The target is a DUF2384 domain-containing protein from Acetobacteraceae.

Target sequence: MRPSDPSRLGFLAALGEGDLGLVDAVREGLPVQVVDDVLETGQLTAAELDRLALPRKTLAHRRALGRLSAEQSDRLVRILRVIHEAEATFANPEKAHRWLRRPTAALADNAPLDLLDTDVGARRVETLLGRIAHGIAA

Starting nanobody binder, numbered sequentially along the chain: EVQLVESGGGLVQPGGSLRLSCAASGYTISDLLMGWYRQAPGKGREFVAAISRRGSTEYADSVKGRFTISRDNSKNTVYLQMNSLRAEDTAVYYCAAQLSPLLGRVYWGQGTQVTVSS

This is the structural model for those sequences.
Amino acid sequence: MRPSDPSRLGFLAALGEGDLGLVDAVREGLPVQVVDDVLETGQLTAAELDRLALPRKTLAHRRALGRLSAEQSDRLVRILRVIHEAEATFANPEKAHRWLRRPTAALADNAPLDLLDTDVGARRVETLLGRIAHGIAA
Amino acid sequence: EVQLVESGGGLVQPGGSLRLSCAASGYTISDLLMGWYRQAPGKGREFVAAISRRGSTEYADSVKGRFTISRDNSKNTVYLQMNSLRAEDTAVYYCAAQLSPLLGRVYWGQGTQVTVSS
């Protein structure tokens, strides 16, 4: 992949400041348009967003305000970070999104996506992704 | 919706300078990762420079030391100062914005032509 790929704009900014730029963004509250991007790119369905991060009535209120709260932003970023890690681990967005939605014994027959509503759940999923990535490399 | 309008392009001799501006509307750039891309005739769009919300910058190797990206959040504008211009810098320059580094969606401006010719 060439450095000129437009998708690297976000990657390059992350390299400049690591996670600190994202911390600031979360503390200020993400612009509500991030939700539109999540839905349009298919990272989550509206039903999944409603269930895991941002109930429909809450979202309608935040659209009128233009910004998510810091708590809502933190929850959304947690979910998106795990999705991003899954996409990187499988090197295939379709496989990653299927895996995220498939119940697995390693997670007590929960789908990985369904555990992302809590930090503890998200960390379990991240640990499992790390094991998959390590096992693939081994 | 995010709208980006570039300006400041033109014809310039080799060794000359130009300053490009990108005015954003419909959104505040303080929330955005901003950057510049360029496209020469018959070629793909290539990365030129990016600036983060915190002001960290990145440049393509071919422009490093000659180009400087900056942002002025109070004017909702991003700039590209281009010095020591060369013929190979001739391209349409596009402003780009991204709301989240975790998402792949990029918003694009219409482009402004830069021509470096003796």

All structures and binding effects here are computed predictions rather than measurements.

## Mutant 1: A96N

If we make A96N at the base of CDR3, do we lose affinity?

Yes, predicted affinity falls sharply. The binder's Ala96 only grazes target Leu9, and with Asn96 the nanobody can no longer be placed reliably. So faint a contact does not explain the loss, though a larger, polar side chain may disturb the loop's footing. The starting design remains the current lead.

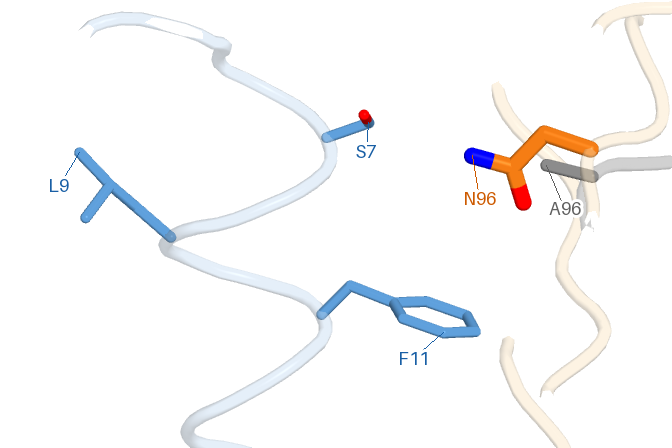
A96N near target Ser7, Leu9 and Phe11, with the old side chain gray, the new one orange and target residues blue. The close-ups each come from a single predicted structure, whose polar contacts are dashed; some don't hold up in repeat predictions, and the text doesn't count them.

## Mutant 2: S56N, L99Y, L103I

Could S56N in CDR2, with L99Y and L103I in CDR3, give the binder a tighter hold?

Yes, the modelled hold is tighter. The binder's Asn56 keeps serine's hydrogen bond to target Glu17 but loses the packing against it. Tyr99 lies against target Pro31 and Val34, as leucine did, while position 103 switches from target Leu80 to Val34. The backbone of binder Leu102 also gains a hydrogen bond to target Gln43. CDR3 may sit more snugly, but no single edit can take the credit. This mutant becomes the current lead.

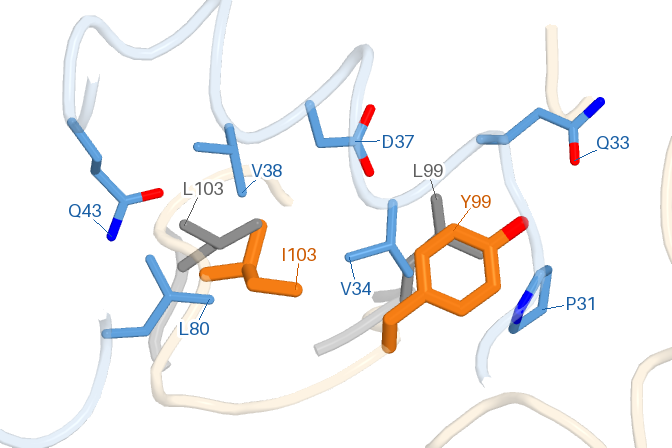
L103I and L99Y, with target residues including Pro31, Val34, Gln43 and Leu80.

## Mutant 3: G104K

Is G104K in CDR3 affinity-enhancing, affinity-reducing or neutral?

It is predicted to be affinity-enhancing. The binder's Gly104 only brushes target Ser7, Thr41 and Gln43. Lys104 rests against Thr41 and Gln43, makes a backbone hydrogen bond to Gln43 and forms a salt bridge with target Glu87. Lysine probably suits this spot because its long stem supplies packing while its positive tip reaches an acid.

Elsewhere, binder Tyr99 picks up target Leu30, binder Tyr107 replaces Tyr27 in hydrogen bonding to target Gln33, and binder Arg54 leaves target Leu20. G104K joins the current lead.

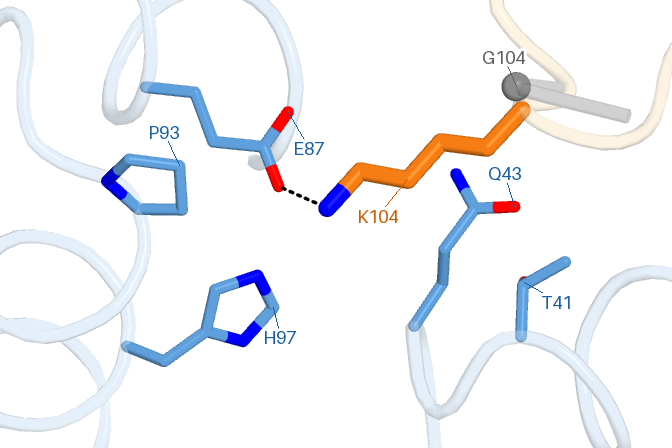
G104K with target Thr41, Gln43 and Glu87.

## Mutant 4: A96V, Y99M, I103K

If A96V, Y99M and I103K went into CDR3, would the complex be more or less stable?

Far less stable, by prediction, with no dependable binding arrangement. In the current lead, Ala96 has no steady contact, Tyr99 covers target Leu30, Pro31 and Val34, and Ile103 meets target Val34 and Asp37. Removing a ring and adding a charge beside this largely nonpolar patch could be costly, as could crowding at position 96. These effects cannot be separated, and all three edits are dropped.

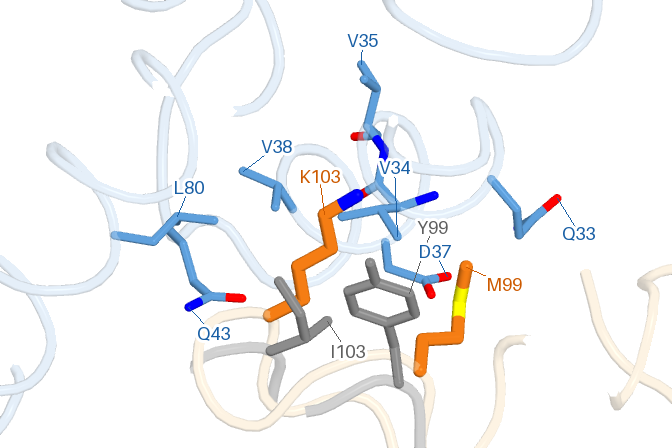
I103K and Y99M laid onto the earlier design's pose, near target Val34, Asp37 and Val38.

## Mutant 5: G26F, D31N, A97E

Does a mutant with G26F and D31N in CDR1 and A97E in CDR3 bind less or more avidly than the current lead?

It is expected to bind much less avidly, and its placement is uncertain. The binder's Asp31 touches target Pro31 and, despite lying near the like-charged target Glu28, forms a salt bridge with target Arg67. Neutral asparagine cannot keep that bridge. Binder Gly26 skims target Gln33 and Ala97 has no lasting contact, so added bulk or charge there might distort the loops instead. None of the edits is kept.

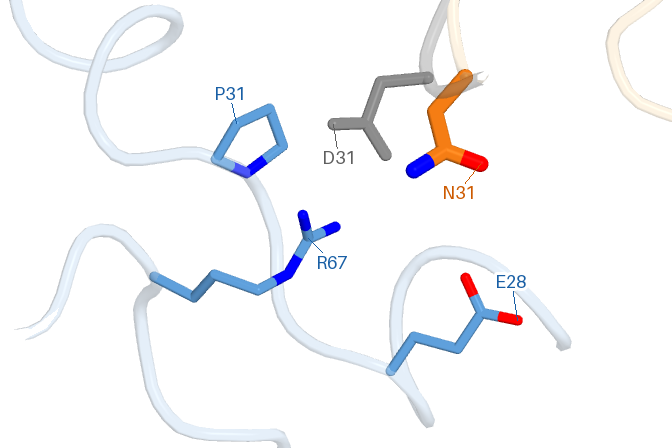
D31N superimposed on the earlier design's pose, with target Glu28, Pro31 and Arg67.

## Mutant 6: Y99E

If we make Y99E in CDR3, do we lose affinity?

Yes, computed affinity drops steeply, and no convincing complex emerges. The binder's Tyr99 lies on target Leu30, Pro31 and Val34. Both leucine and tyrosine can pack in this area, which suggests that glutamate offers too little nonpolar surface and pays heavily for burying its charge. Tyr99 stays.

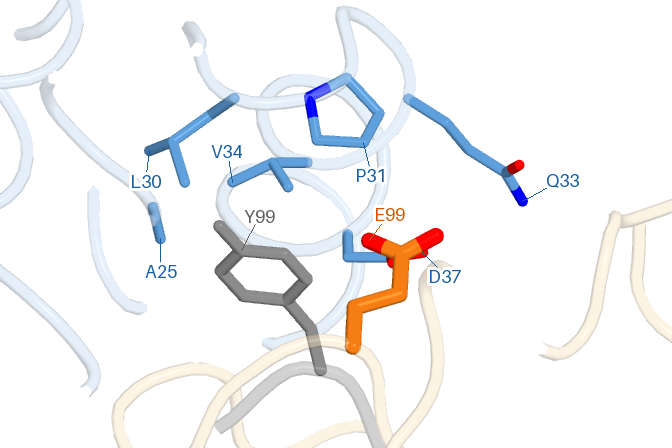
Y99E with target residues including Leu30, Pro31, Val34 and Asp37.

## Mutant 7: L33I

Could L33I in CDR1 tighten the binder's hold?

No, the predicted hold stays similar. Leucine and isoleucine at binder position 33 both sit against target Ala13. They are equal in size and both nonpolar, and this contact seems indifferent to where the side chain branches. The current lead keeps Leu33.

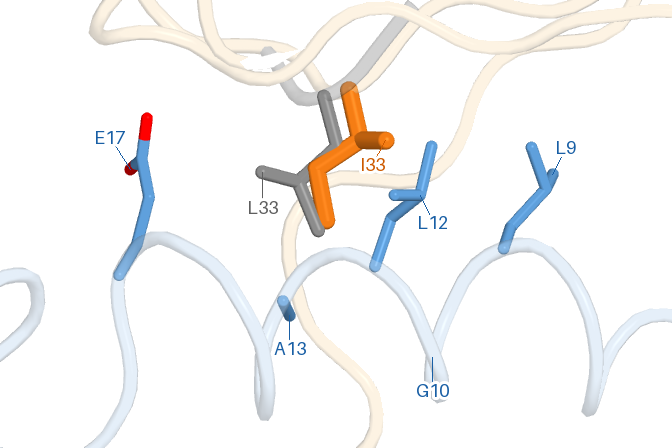
L33I near target Leu9, Leu12 and Ala13.

## Mutant 8: V106I

Would you class V106I in CDR3 as affinity-enhancing, affinity-reducing or neutral?

Neutral, according to the prediction. The binder's Val106 contacts target Pro6, whereas Ile106 contacts the neighboring Ser7. The slightly longer side chain appears to trade one contact for another without net benefit, and the edit is set aside.

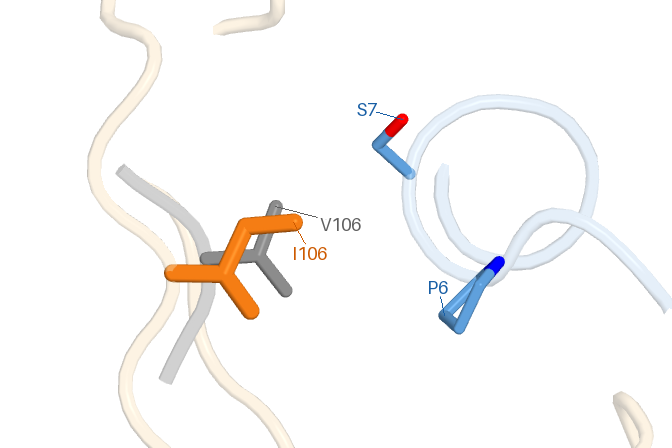
V106I beside target Pro6 and Ser7.

## Mutant 9: Y27L, D31L, K104G

With Y27L and D31L in CDR1 and K104G in CDR3, would the complex be more or less stable?

The modelled complex is far less stable. The binder shifts, and its Leu27 loses tyrosine's contacts with target Pro31 and Gln33. Leu31 still touches target Pro31 but cannot pair with Arg67. Gly104 keeps the backbone hydrogen bond to target Gln43 while giving up lysine's packing and its bridge to target Glu87.

Binder Tyr99 also loses target Leu30, and a new salt bridge from binder Arg105 to target Asp37 evidently does not compensate. Reversing the helpful G104K probably contributes, though each edit's share is unknown. The current lead stands.

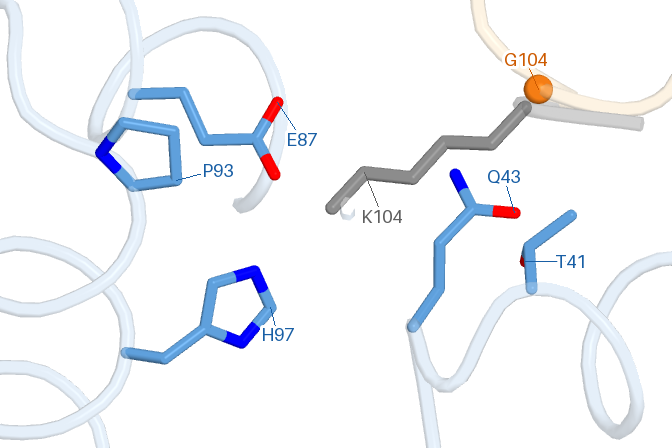
K104G with target Thr41, Gln43 and Glu87.

## Mutant 10: S52R, R53A, K104M

Do S52R and R53A in CDR2, with K104M in CDR3, make the nanobody bind less or more avidly?

Much less avidly, in a prediction that finds no trustworthy bound position. In the current lead, Ser52 and the backbone of Arg53 hydrogen bond to target Glu17. Arginine may be too bulky to replace that serine, despite its complementary charge. Methionine at 104 resembles lysine's stem but cannot form the salt bridge to target Glu87. The cause is not isolated, and the edits are discarded.

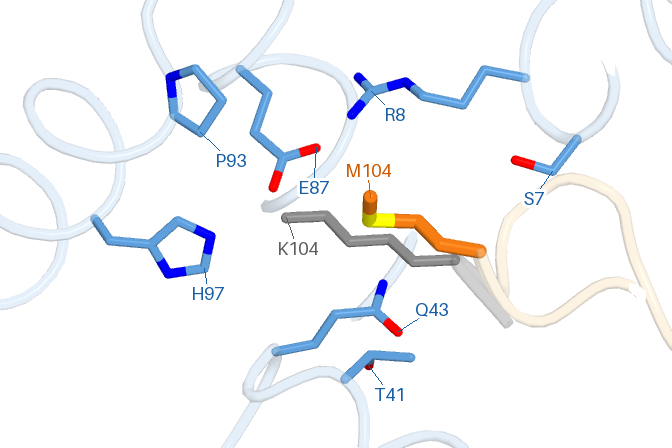
K104M with target residues including Thr41, Gln43 and Glu87.

## Mutant 11: G35S

Do we lose affinity by making G35S at the end of CDR1?

No, predicted affinity is kept. Neither glycine nor serine here contacts the target consistently. Elsewhere, binder Tyr99 exchanges target Leu30 for Gln33, binder Tyr27 loses target Pro31, and binder Ile103 loses target Asp37, with little net effect. Gly35 is retained.

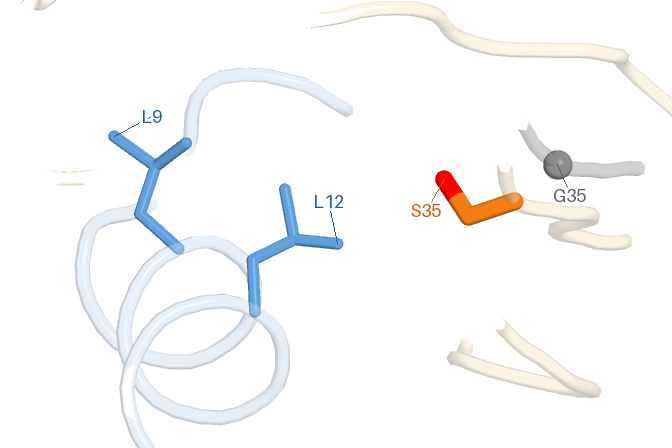
G35S with target Leu9 and Leu12.

## Mutant 12: R54N

Could R54N in CDR2 give a tighter hold on the target?

No, the computed hold is about the same. In this comparison, binder Arg54 makes a backbone hydrogen bond to target Glu17, while Asn54 has no persistent partner. That bond apparently adds little overall. The current lead is unchanged.

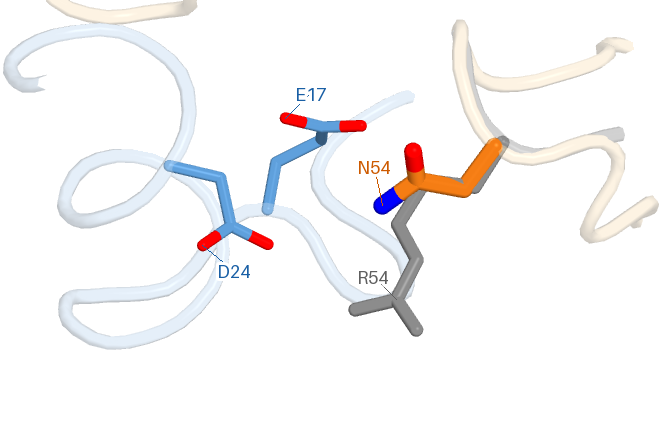
R54N with target Glu17 and Asp24.

## Mutant 13: P101H

Does P101H in CDR3 count as affinity-enhancing, affinity-reducing or neutral?

Affinity-enhancing, as modelled. The binder's Pro101 hardly reaches target Gly10 and His84, whereas His101 settles against His84. Binder Leu102 additionally meets target Leu22, and binder Tyr27 gains a hydrogen bond to target Asp37. The benefit may come from the aromatic ring, from releasing proline's constraint on the backbone, or both. P101H enters the current lead.

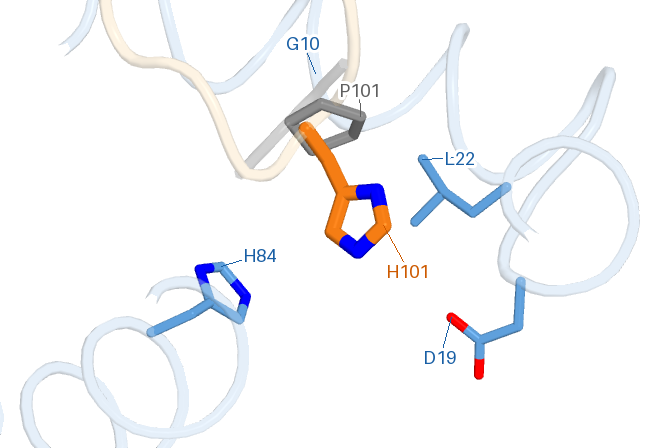
P101H with target Gly10, Asp19, Leu22 and His84.

## Mutant 14: G26D

If G26D went into CDR1, would the complex be more or less stable?

It is predicted to be less stable. The binder's Gly26 lightly touches target Gln33, and Asp26 has no steady contact. Binder Phe47 gains target Phe11, while binder Ile103 loses target Asp37. These changes offer no clear explanation, although the loop may rely on glycine's flexibility. Gly26 stays.

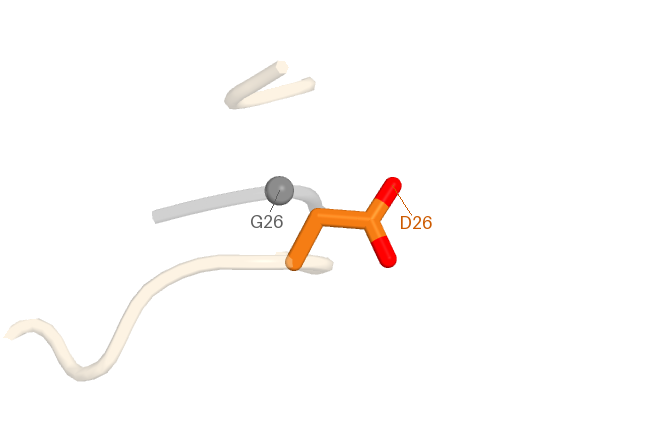
G26D, with no target residue close enough to be drawn.

## Mutant 15: L102K

Does the CDR3 mutant L102K bind less or more avidly than the current lead?

It is expected to bind far less avidly, and no reliable complex is found. The binder's Leu102 nestles among target Leu22, Leu80, Arg81 and His84, with a backbone hydrogen bond to target Gln43. Lysine would put a positive charge into a partly nonpolar pocket beside an arginine, a likely reason for the loss. Leu102 is kept.

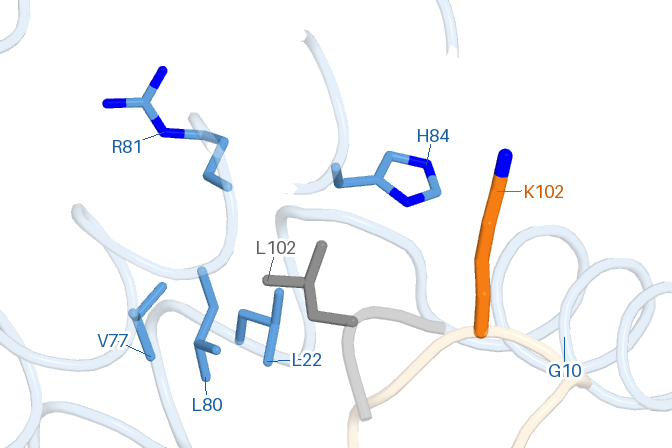
L102K laid onto the earlier design's pose, among target Leu22, Leu80, Arg81 and His84.

## Mutant 16: R54H

If we make R54H in CDR2, do we lose affinity?

No, modelled affinity is about the same. In the current lead, Arg54 lies against target Glu17 and forms a salt bridge with target Asp24, whereas His54 merely brushes target Gly21 and Asp24. Binder Phe47 gains target Arg8, and binder Tyr27 loses its hydrogen bond to target Asp37. Together with R54N, this suggests that the arginine is dispensable, perhaps because water competes for its salt bridge. The edit is not carried forward.

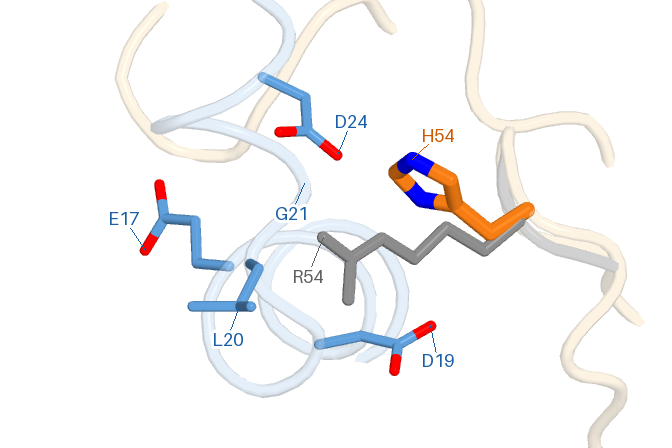
R54H near target Glu17, Gly21 and Asp24.

## What this target wants from a binder

The best design is mutant 13, which carries S56N, L99Y, P101H, L103I and G104K and is predicted to bind far better than the starting nanobody.

Final sequence: EVQLVESGGGLVQPGGSLRLSCAASGYTISDLLMGWYRQAPGKGREFVAAISRRGNTEYADSVKGRFTISRDNSKNTVYLQMNSLRAEDTAVYYCAAQYSHLIKRVYWGQGTQVTVSS

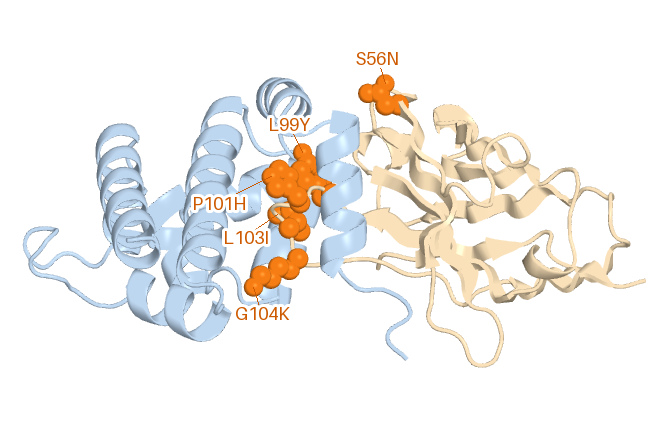
The whole final complex, with the target pale blue, the binder pale orange and side chains that differ from the start as orange spheres.

The predictions favor an interface carried largely by CDR3. Single edits support a nonpolar leucine at binder position 102 for the pocket around target Leu22 and Leu80, histidine at 101 against target His84, and a long, positive lysine at 104 reaching target Glu87. Position 99 favors a broad, uncharged side chain such as tyrosine over target Leu30, Pro31 and Val34.

Other modelled contacts look worth preserving, though none is tested alone. Binder Ile103 meets target Val34, Arg105 pairs with target Glu40, and Tyr27 and Tyr107 hydrogen bond to target Asp37. Binder Asp31 supplies an acid for target Arg67, and the small, polar Ser52 bonds to target Glu17.

The predictions disfavor glutamate at binder position 99 and lysine at 102, both charges on nonpolar surfaces. They also disfavor asparagine at 96 and aspartate at 26, where small residues seem to matter despite scant contact. Conservative edits at 33, 35 and 106, and asparagine or histidine at 54, are tolerated but bring no predicted gain.